The binder covers a surface of helices and connecting loops on a tetratricopeptide repeat protein from Flavobacteriales. Aromatic and aliphatic side chains lie among charged and polar ones here, so a partner meets both greasy patches and groups that can form hydrogen bonds or salt bridges.

Target sequence: MQDVENLFLEVGKAIDERDLSGAKDLLEEILSIDPGYGRAHNHLGWIYETKIKDFERAKRHYELAIKFCKGTYPVAYVNYGYLLIEFGQLEEAEKVIDEGLKVKGADKATLYYQKGKIAEHRQNYVEALKTYQQSQKMNFNKDFHAMLLNEIERVQSKMSFWDKLRVKF

The binder is a nanobody, with three variable loops (CDR1, CDR2 and CDR3) on a conserved framework.

Starting design: QVQLVESGGGLVQPGGRLRLSCAASGFTFSLASAQWYRQSPGTERELVAAINLRSDSTDYGDSVKGRFTISRDNAKTTVYLEMNSLKPEDTATYYCSAASRFLDYWGRGTQVTVSS

Predicted complex (target, then binder):
Amino acid sequence: MQDVENLFLEVGKAIDERDLSGAKDLLEEILSIDPGYGRAHNHLGWIYETKIKDFERAKRHYELAIKFCKGTYPVAYVNYGYLLIEFGQLEEAEKVIDEGLKVKGADKATLYYQKGKIAEHRQNYVEALKTYQQSQKMNFNKDFHAMLLNEIERVQSKMSFWDKLRVKF
Amino acid sequence: QVQLVESGGGLVQPGGRLRLSCAASGFTFSLASAQWYRQSPGTERELVAAINLRSDSTDYGDSVKGRFTISRDNAKTTVYLEMNSLKPEDTATYYCSAASRFLDYWGRGTQVTVSS
């Protein structure tokens, strides 16, 4: 247990030094000792998603991160949600986001933002607007607030006359 | 060097109070959240408190709700855990964790012992 925790600290250092090959080797060493180390699965999923560009392996590792952390690890839900949305798996993304919203410590502002992205992708602009506004109410960070205003403005520019009447009532 | 360094642990009497600090340094990216976990020998690490660094949103483990408070400084480089009404069952190593959007990072922990 202490050995894998020390190795996991070294993963953070390797990523900061941009040694992603070394980080991946460390993560694989952790998993050879403890195949159920859920946070290592998350970080490996992130490397597969962002550097190796292997969607299927990234997806599998994010699933294992959620499973092995017994649904208590909020970061994995955010990562998995973004991955699924980027690759158009909207129904699965919605399920993952809804589960993530129940997790203690969840980044609810980001998860509601992701729900808004799904609604917008489905061209349900009334729902997208309401969901982005819900995300906004859960956030006091200045930069995230500004980003959400841009998202809201974009959705409003896509709304029909009928859509606009629906949100006023 | 990416680092999370916990401090403020120690020996305290039941009913006492402590304030833990977690100093974050060497990060070239913004942190989105921070958490405190604790672990006693022979048990799993458990979430004590979490704070979203992009909002005021906080969350607490059931056993510490109402007694512990997580907070942060304005620069988001230090996260605090104010512990009040301490009980012997709060004895544990307390770990700081911080997350970017994608990854989390951990400190080495600080010991808190509640004993008469």

Nothing here has been measured: the structures and all effects on binding are a model's predictions. Residues are numbered sequentially along each chain, without an antibody numbering scheme. Each round edits the template, meaning the best design so far, and is compared with it. Edits carry forward only when they improve on it.

## Round 1: Position 100

Ser100→Thr, in CDR3, makes the nanobody more likely to bind, by the model. Neither serine nor threonine has a steady contact with the target. Elsewhere, the binder's Lys65 is no longer close to the target's Lys104, which may relieve repulsion between two positive charges. Threonine's branched side chain could also restrict the loop's shape, but the contacts do not establish either explanation. Thr100 joins the template.

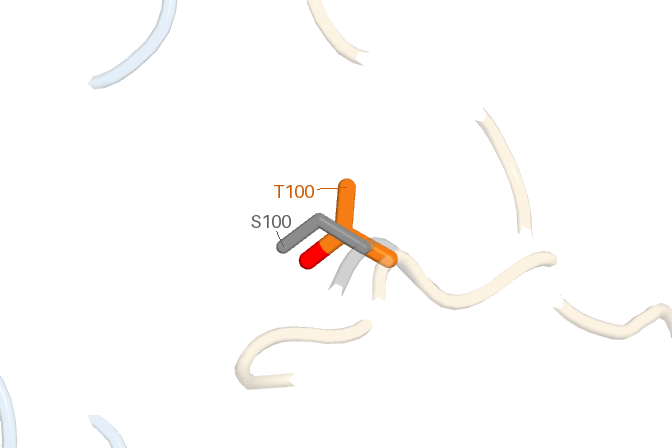
Ser100→Thr, with the old side chain gray and the new one orange; target residues, blue in these close-ups, are too distant to appear here. Here and below, any dashes link polar atoms that lie close in one sampled model; only those that persist from model to model count as bonds in the text.

## Round 2: Position 55

With Ser55→Ala in CDR2, the modelled interface deteriorates sharply. The serine only grazes the target's Met138 and Phe140, yet without its hydroxyl the model cannot place the nanobody with confidence. Such light contacts do not account for so large an effect. Ser55 stays.

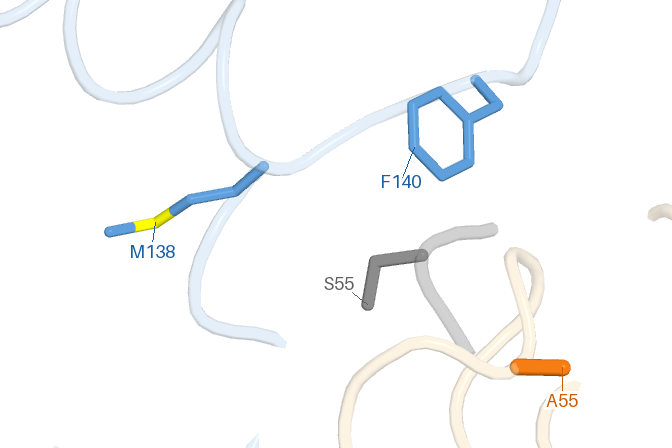
Ser55→Ala, with the variant laid onto the template's pose beside the target's Met138 and Phe140.

## Round 3: Positions 54 and 55

Arg54→Tyr + Ser55→Gly leaves the design far less likely to bind, by the model. In the template, this CDR2 arginine forms a salt bridge with the target's Asp107, hydrogen-bonds to Thr110 and rests against Asn141, while its backbone pairs with that of Phe140. Tyrosine cannot supply the positive charge, and glycine makes the neighboring backbone more flexible. Either could explain why no reliable pose emerges, so both edits are dropped without the loss being assigned to one.

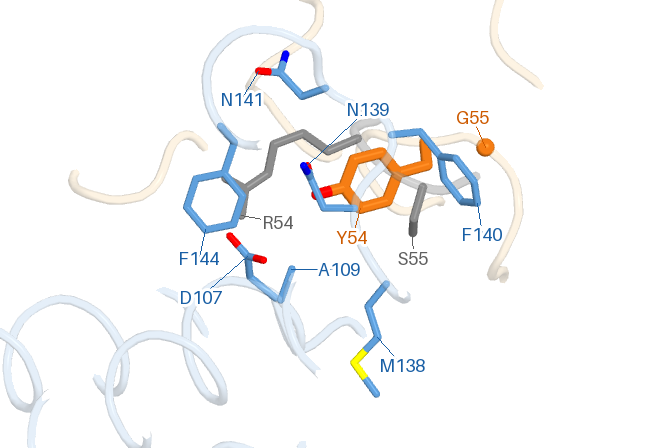
Arg54→Tyr + Ser55→Gly near the target's Asp107, Ala109, Met138 through Asn141, and Phe144.

## Round 4: Positions 29 and 104

Phe29→Leu + Asp104→Leu causes a large deterioration in the modelled interface. The binder's Phe29, in CDR1, has no lasting target contact. Its Asp104, in CDR3, forms a salt bridge with the target's Arg39, hydrogen-bonds to and lies against Tyr73, and uses its backbone for a hydrogen bond to His43. Leucine has a similar branched shape but no charge or polar atoms in its side chain. That makes it the likelier reason the pose becomes uncertain, although the pair does not separate the two effects. Neither edit is kept.

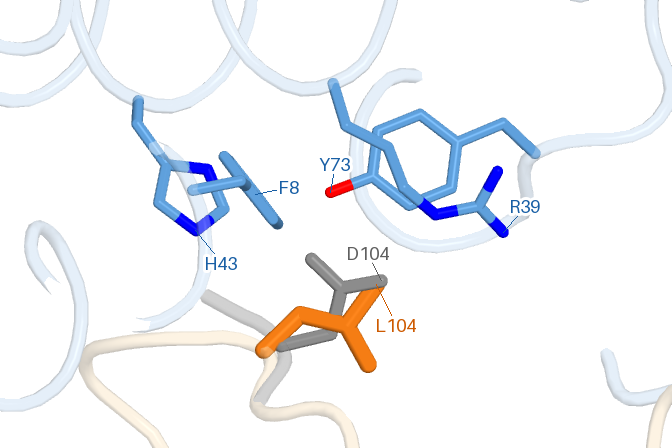
Asp104→Leu, with the variant laid onto the template's pose among the target's Phe8, Arg39, His43 and Tyr73.

## Round 5: Position 59

After Asp59→Asn in CDR2, the nanobody is much less likely to bind, by the model. The aspartate sits against the target's Lys104 and hydrogen-bonds to the backbone of Gly105. Asparagine is nearly the same size, but it is neutral and replaces an accepting oxygen with a donating amide nitrogen. The model finds no convincing arrangement for this variant, suggesting that the lysine-bearing loop favors a carboxylate. The template keeps Asp59.

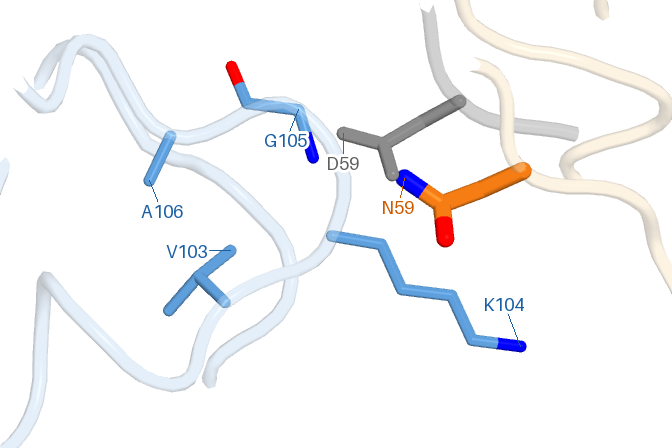
Asp59→Asn beside the target's Val103, Lys104, Gly105 and Ala106.

## Round 6: Position 104

The edit is Asp104→Glu, and the modelled interface deteriorates severely. Glutamate retains the negative charge but holds it one methylene group farther out, and the complex no longer has a dependable pose. Aspartate engages the target's Arg39 and Tyr73 while its backbone bonds to His43, so a longer side chain plausibly cannot satisfy all three at once. Charge alone appears insufficient, and Asp104 remains.

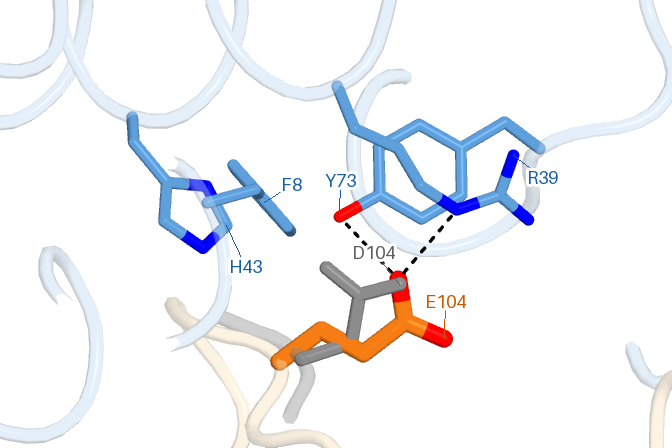
Asp104→Glu among the target's Phe8, Arg39, His43 and Tyr73.

## Round 7: Position 28

Thr28→Ser, in CDR1, makes the design less likely to bind, by the model. The edit removes a methyl group and keeps the hydroxyl. Neither residue touches the target consistently, so the contacts offer no explanation, and the edit is discarded.

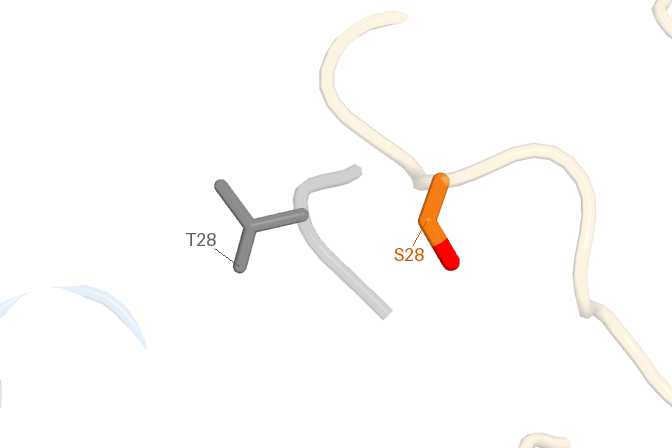
Thr28→Ser, with the old binder laid onto the new pose and no target residue near enough to draw.

## Round 8: Position 104

With Asp104→Lys, the design becomes far less likely to bind, by the model. A long, positive side chain replaces the short acid that paired with the target's Arg39 and bonded to Tyr73. No trustworthy pose results. Repulsion from the arginine may contribute, but glutamate also loses the pose, so the broader inference is that this site needs both aspartate's charge and its length. The template is unchanged.

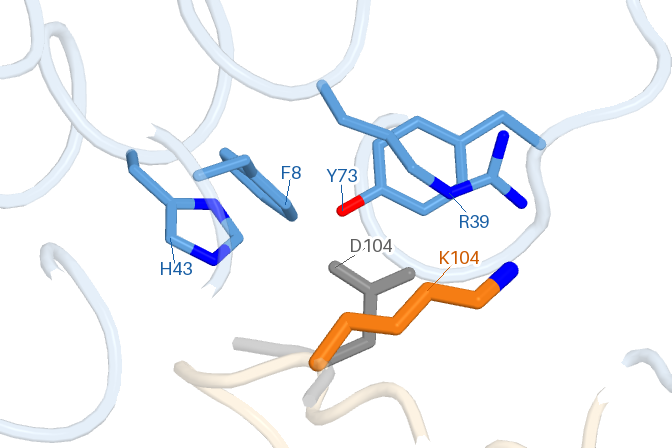
Asp104→Lys, with the variant laid onto the template's pose near the target's Phe8, Arg39, His43 and Tyr73.

## Round 9: Positions 29 and 102

Phe29→Tyr + Phe102→Glu brings a steep deterioration of the modelled interface. The binder's Phe102, in CDR3, lays its ring against the target's Trp46, Asn79 and Tyr82, and its backbone hydrogen-bonds to Asn42 and Asn79. Glutamate removes the ring and brings a charge to a largely aromatic patch, a plausible reason the model cannot settle on a pose. Phe29 has no steady target contact, but its replacement could alter CDR1 and cannot be ruled out. Both edits are set aside.

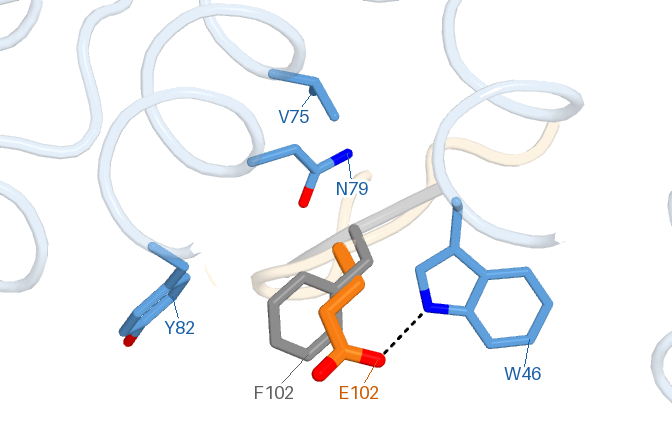
Phe102→Glu beside the target's Trp46, Val75, Asn79 and Tyr82.

## Round 10: Position 30

Ser30→Gly causes the modelled interface to deteriorate. This CDR1 serine brushes the target's Asn141, whereas glycine makes no steady contact. Losing that light touch, or loosening the loop, may be responsible. Ser30 is retained.

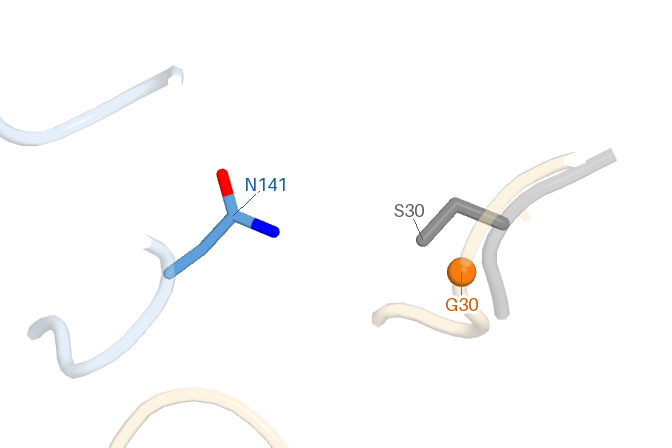
Ser30→Gly near the target's Asn141.

## Round 11: Position 59

Asp59→Gly yields a nanobody that is much less likely to bind, by the model. Glycine has no side chain to rest on the target's Lys104 or reach the backbone of Gly105, and the binder's placement becomes uncertain. Since asparagine preserves the bulk and also fares badly, the missing carboxylate is the simplest shared explanation. Asp59 stays in place.

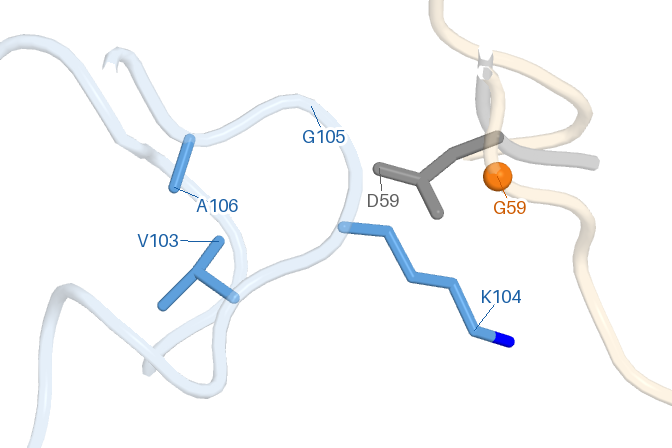
Asp59→Gly beside the target's loop from Val103 to Ala106.

## Round 12: Positions 55 and 59

Under Ser55→Val + Asp59→Gln, the modelled interface deteriorates greatly. Valine puts a branched, nonpolar group where serine skims the target's Met138 and Phe140. Glutamine puts a longer, neutral amide where aspartate meets Lys104 and Gly105. The lack of a credible pose fits the other losses of this carboxylate, but position 55 has also proved sensitive, so neither edit can be singled out. Neither carries forward.

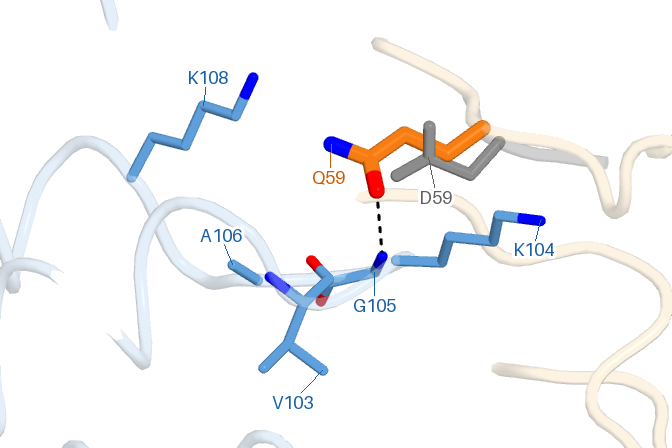
Asp59→Gln near the target's Val103 through Ala106 and Lys108.

## Round 13: Positions 54 and 104

Arg54→Lys + Asp104→Glu makes the design far less likely to bind, by the model. Both edits conserve charge, yet the pose is no longer well defined. Lysine lacks the broad guanidinium group of the arginine that engages the target's Asp107 and Thr110. However, Asp104→Glu, opposite the target's Arg39 and Tyr73, has a comparably large effect alone, so this round says little about lysine itself. Both are dropped.

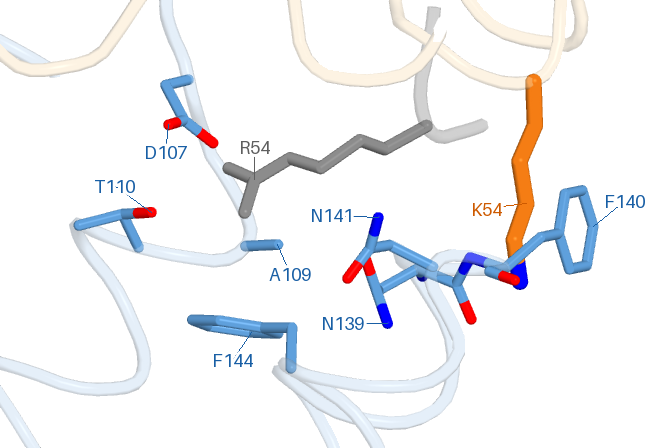
Arg54→Lys, with the variant laid onto the template's pose near the target's Asp107, Thr110, Phe140, Asn141 and Phe144.

## Round 14: Position 32

With Ala32→Val in CDR1, the modelled interface improves. Alanine has no steady contact, while valine's two extra methyl groups bring it against the target's Asp107, the salt-bridge partner of the binder's Arg54. Valine cannot pair with the charge, so the gain probably comes from filling space beside it. Val32 joins Thr100 in the template.

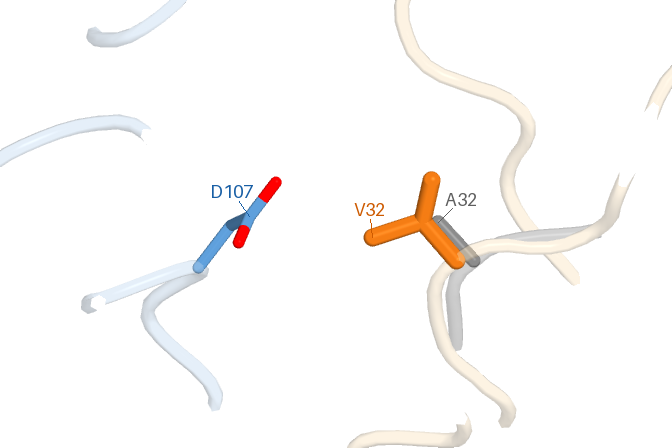
Ala32→Val beside the target's Asp107.

## Round 15: Positions 101 and 102

Arg101→Gln + Phe102→His, both in CDR3, makes the nanobody more likely to bind, by the model. Arginine simply leans on the target's Tyr82, whereas glutamine hydrogen-bonds to both Tyr82 and Thr110. Histidine preserves phenylalanine's backbone bonds to Asn42 and Asn79 and its packing against Trp46. It also touches Tyr82 and adds a side-chain hydrogen bond to Asn79. Unlike the glutamate tried earlier, it offers polarity while keeping a flat ring, which seems to suit this mixed patch. The credit cannot be divided between the edits, and both enter the template.

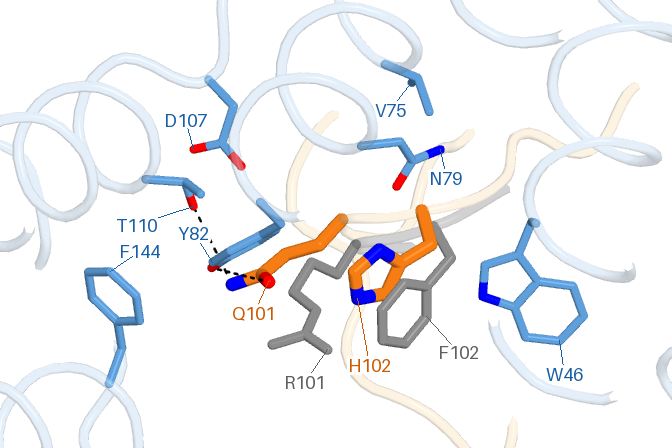
Arg101→Gln + Phe102→His among the target's Trp46, Asn79, Tyr82 and Thr110.

## Round 16: Position 104

Asp104→Trp produces a major deterioration in the modelled interface. The bulky, neutral indole cannot reproduce the salt bridge to the target's Arg39 and may crowd His43 and Tyr73. The model again fails to position the binder reliably, consistent with a site that needs a short acid. The template keeps its aspartate.

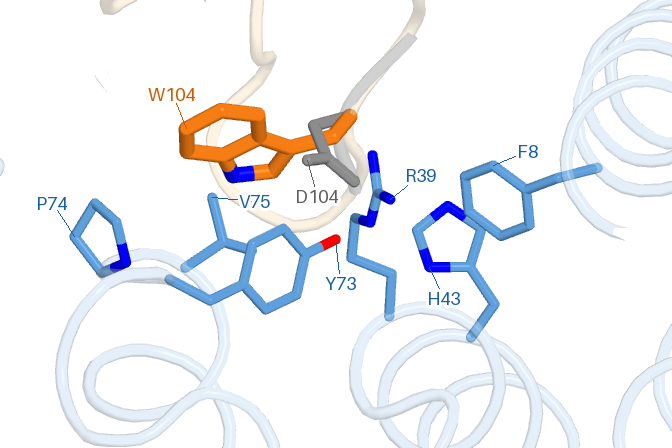
Asp104→Trp near the target's Phe8, Arg39, His43, Tyr73, Pro74 and Val75.

## Round 17: Position 55

After Ser55→Ile, the design is less likely to bind, by the model. Serine now rests on the target's Met138, and isoleucine extends that contact to Asn139 and Phe140. Its neighbors adjust: the binder's Arg54 gains a hydrogen bond to Asn139 but loses its packing on Asn141, and the binder's Asp56 no longer touches Phe140. The added bulk may be displacing useful contacts. Since the smaller alanine also lost ground, size cannot be the whole story, and serine's hydroxyl may help shape the loop. Ser55 is kept.

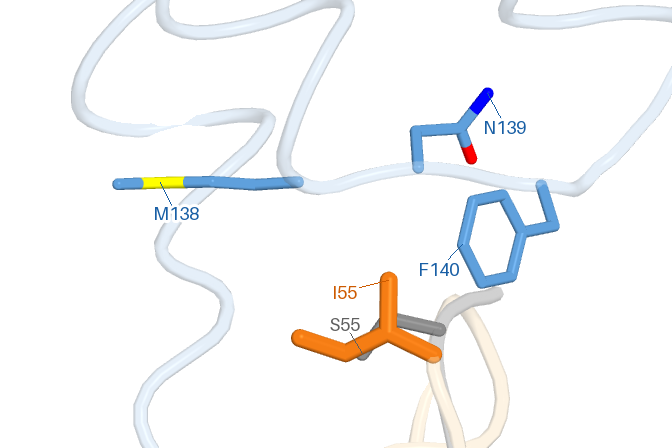
Ser55→Ile against the target's Met138, Asn139 and Phe140.

## What the target wants from a binder

The best design is the template from round 15, carrying Ala32→Val + Ser100→Thr + Arg101→Gln + Phe102→His. Its interface is predicted with confidence, and by the model it is far more likely to bind than the starting design.

Final design: QVQLVESGGGLVQPGGRLRLSCAASGFTFSLVSAQWYRQSPGTERELVAAINLRSDSTDYGDSVKGRFTISRDNAKTTVYLEMNSLKPEDTATYYCSAATQHLDYWGRGTQVTVSS

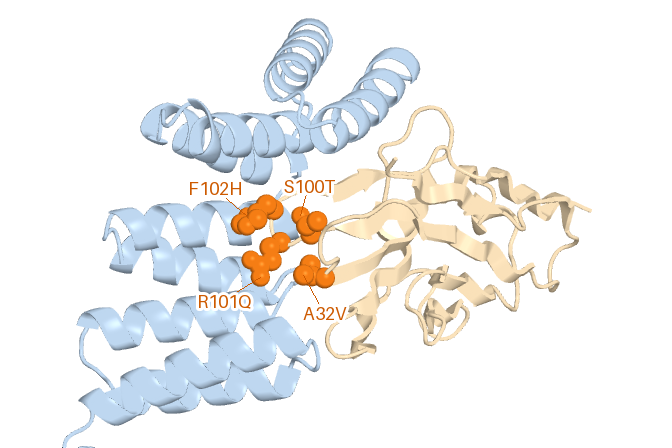
The final complex, with the target pale blue, the binder pale orange and the side chains that differ from the start shown as orange spheres.

The predictions favor two short acids on the binder: Asp104 facing the target's Arg39 and Tyr73, and Asp59 facing its Lys104 and Gly105. They also support keeping Arg54 opposite the target's Asp107 and Thr110, although that arginine is never edited alone.

In CDR3, they favor a neutral amide at 101 together with a polar ring at 102, meeting the target's Trp46, Asn79, Tyr82 and Thr110. A small branched side chain at 32 fits beside the target's Asp107, and threonine is preferred at 100 despite having no steady contact. The binder's Leu103 lies against the target's Ile15, His43 and Trp46. Its framework adds Trp106 against Phe8 and Arg39, and salt bridges from Glu44, Arg45 and Asp62 to the target's Lys70, Glu5 and Lys104, respectively. These last five binder positions are untested.

The predictions argue against lengthening Asp104 or reversing its charge, neutralizing either acid, and probably trading the ring at 102 for a carboxylate. They also favor leaving Thr28, Ser30 and Ser55 as they are: on this surface, even a conservative edit to a residue with little or no target contact can weaken predicted binding.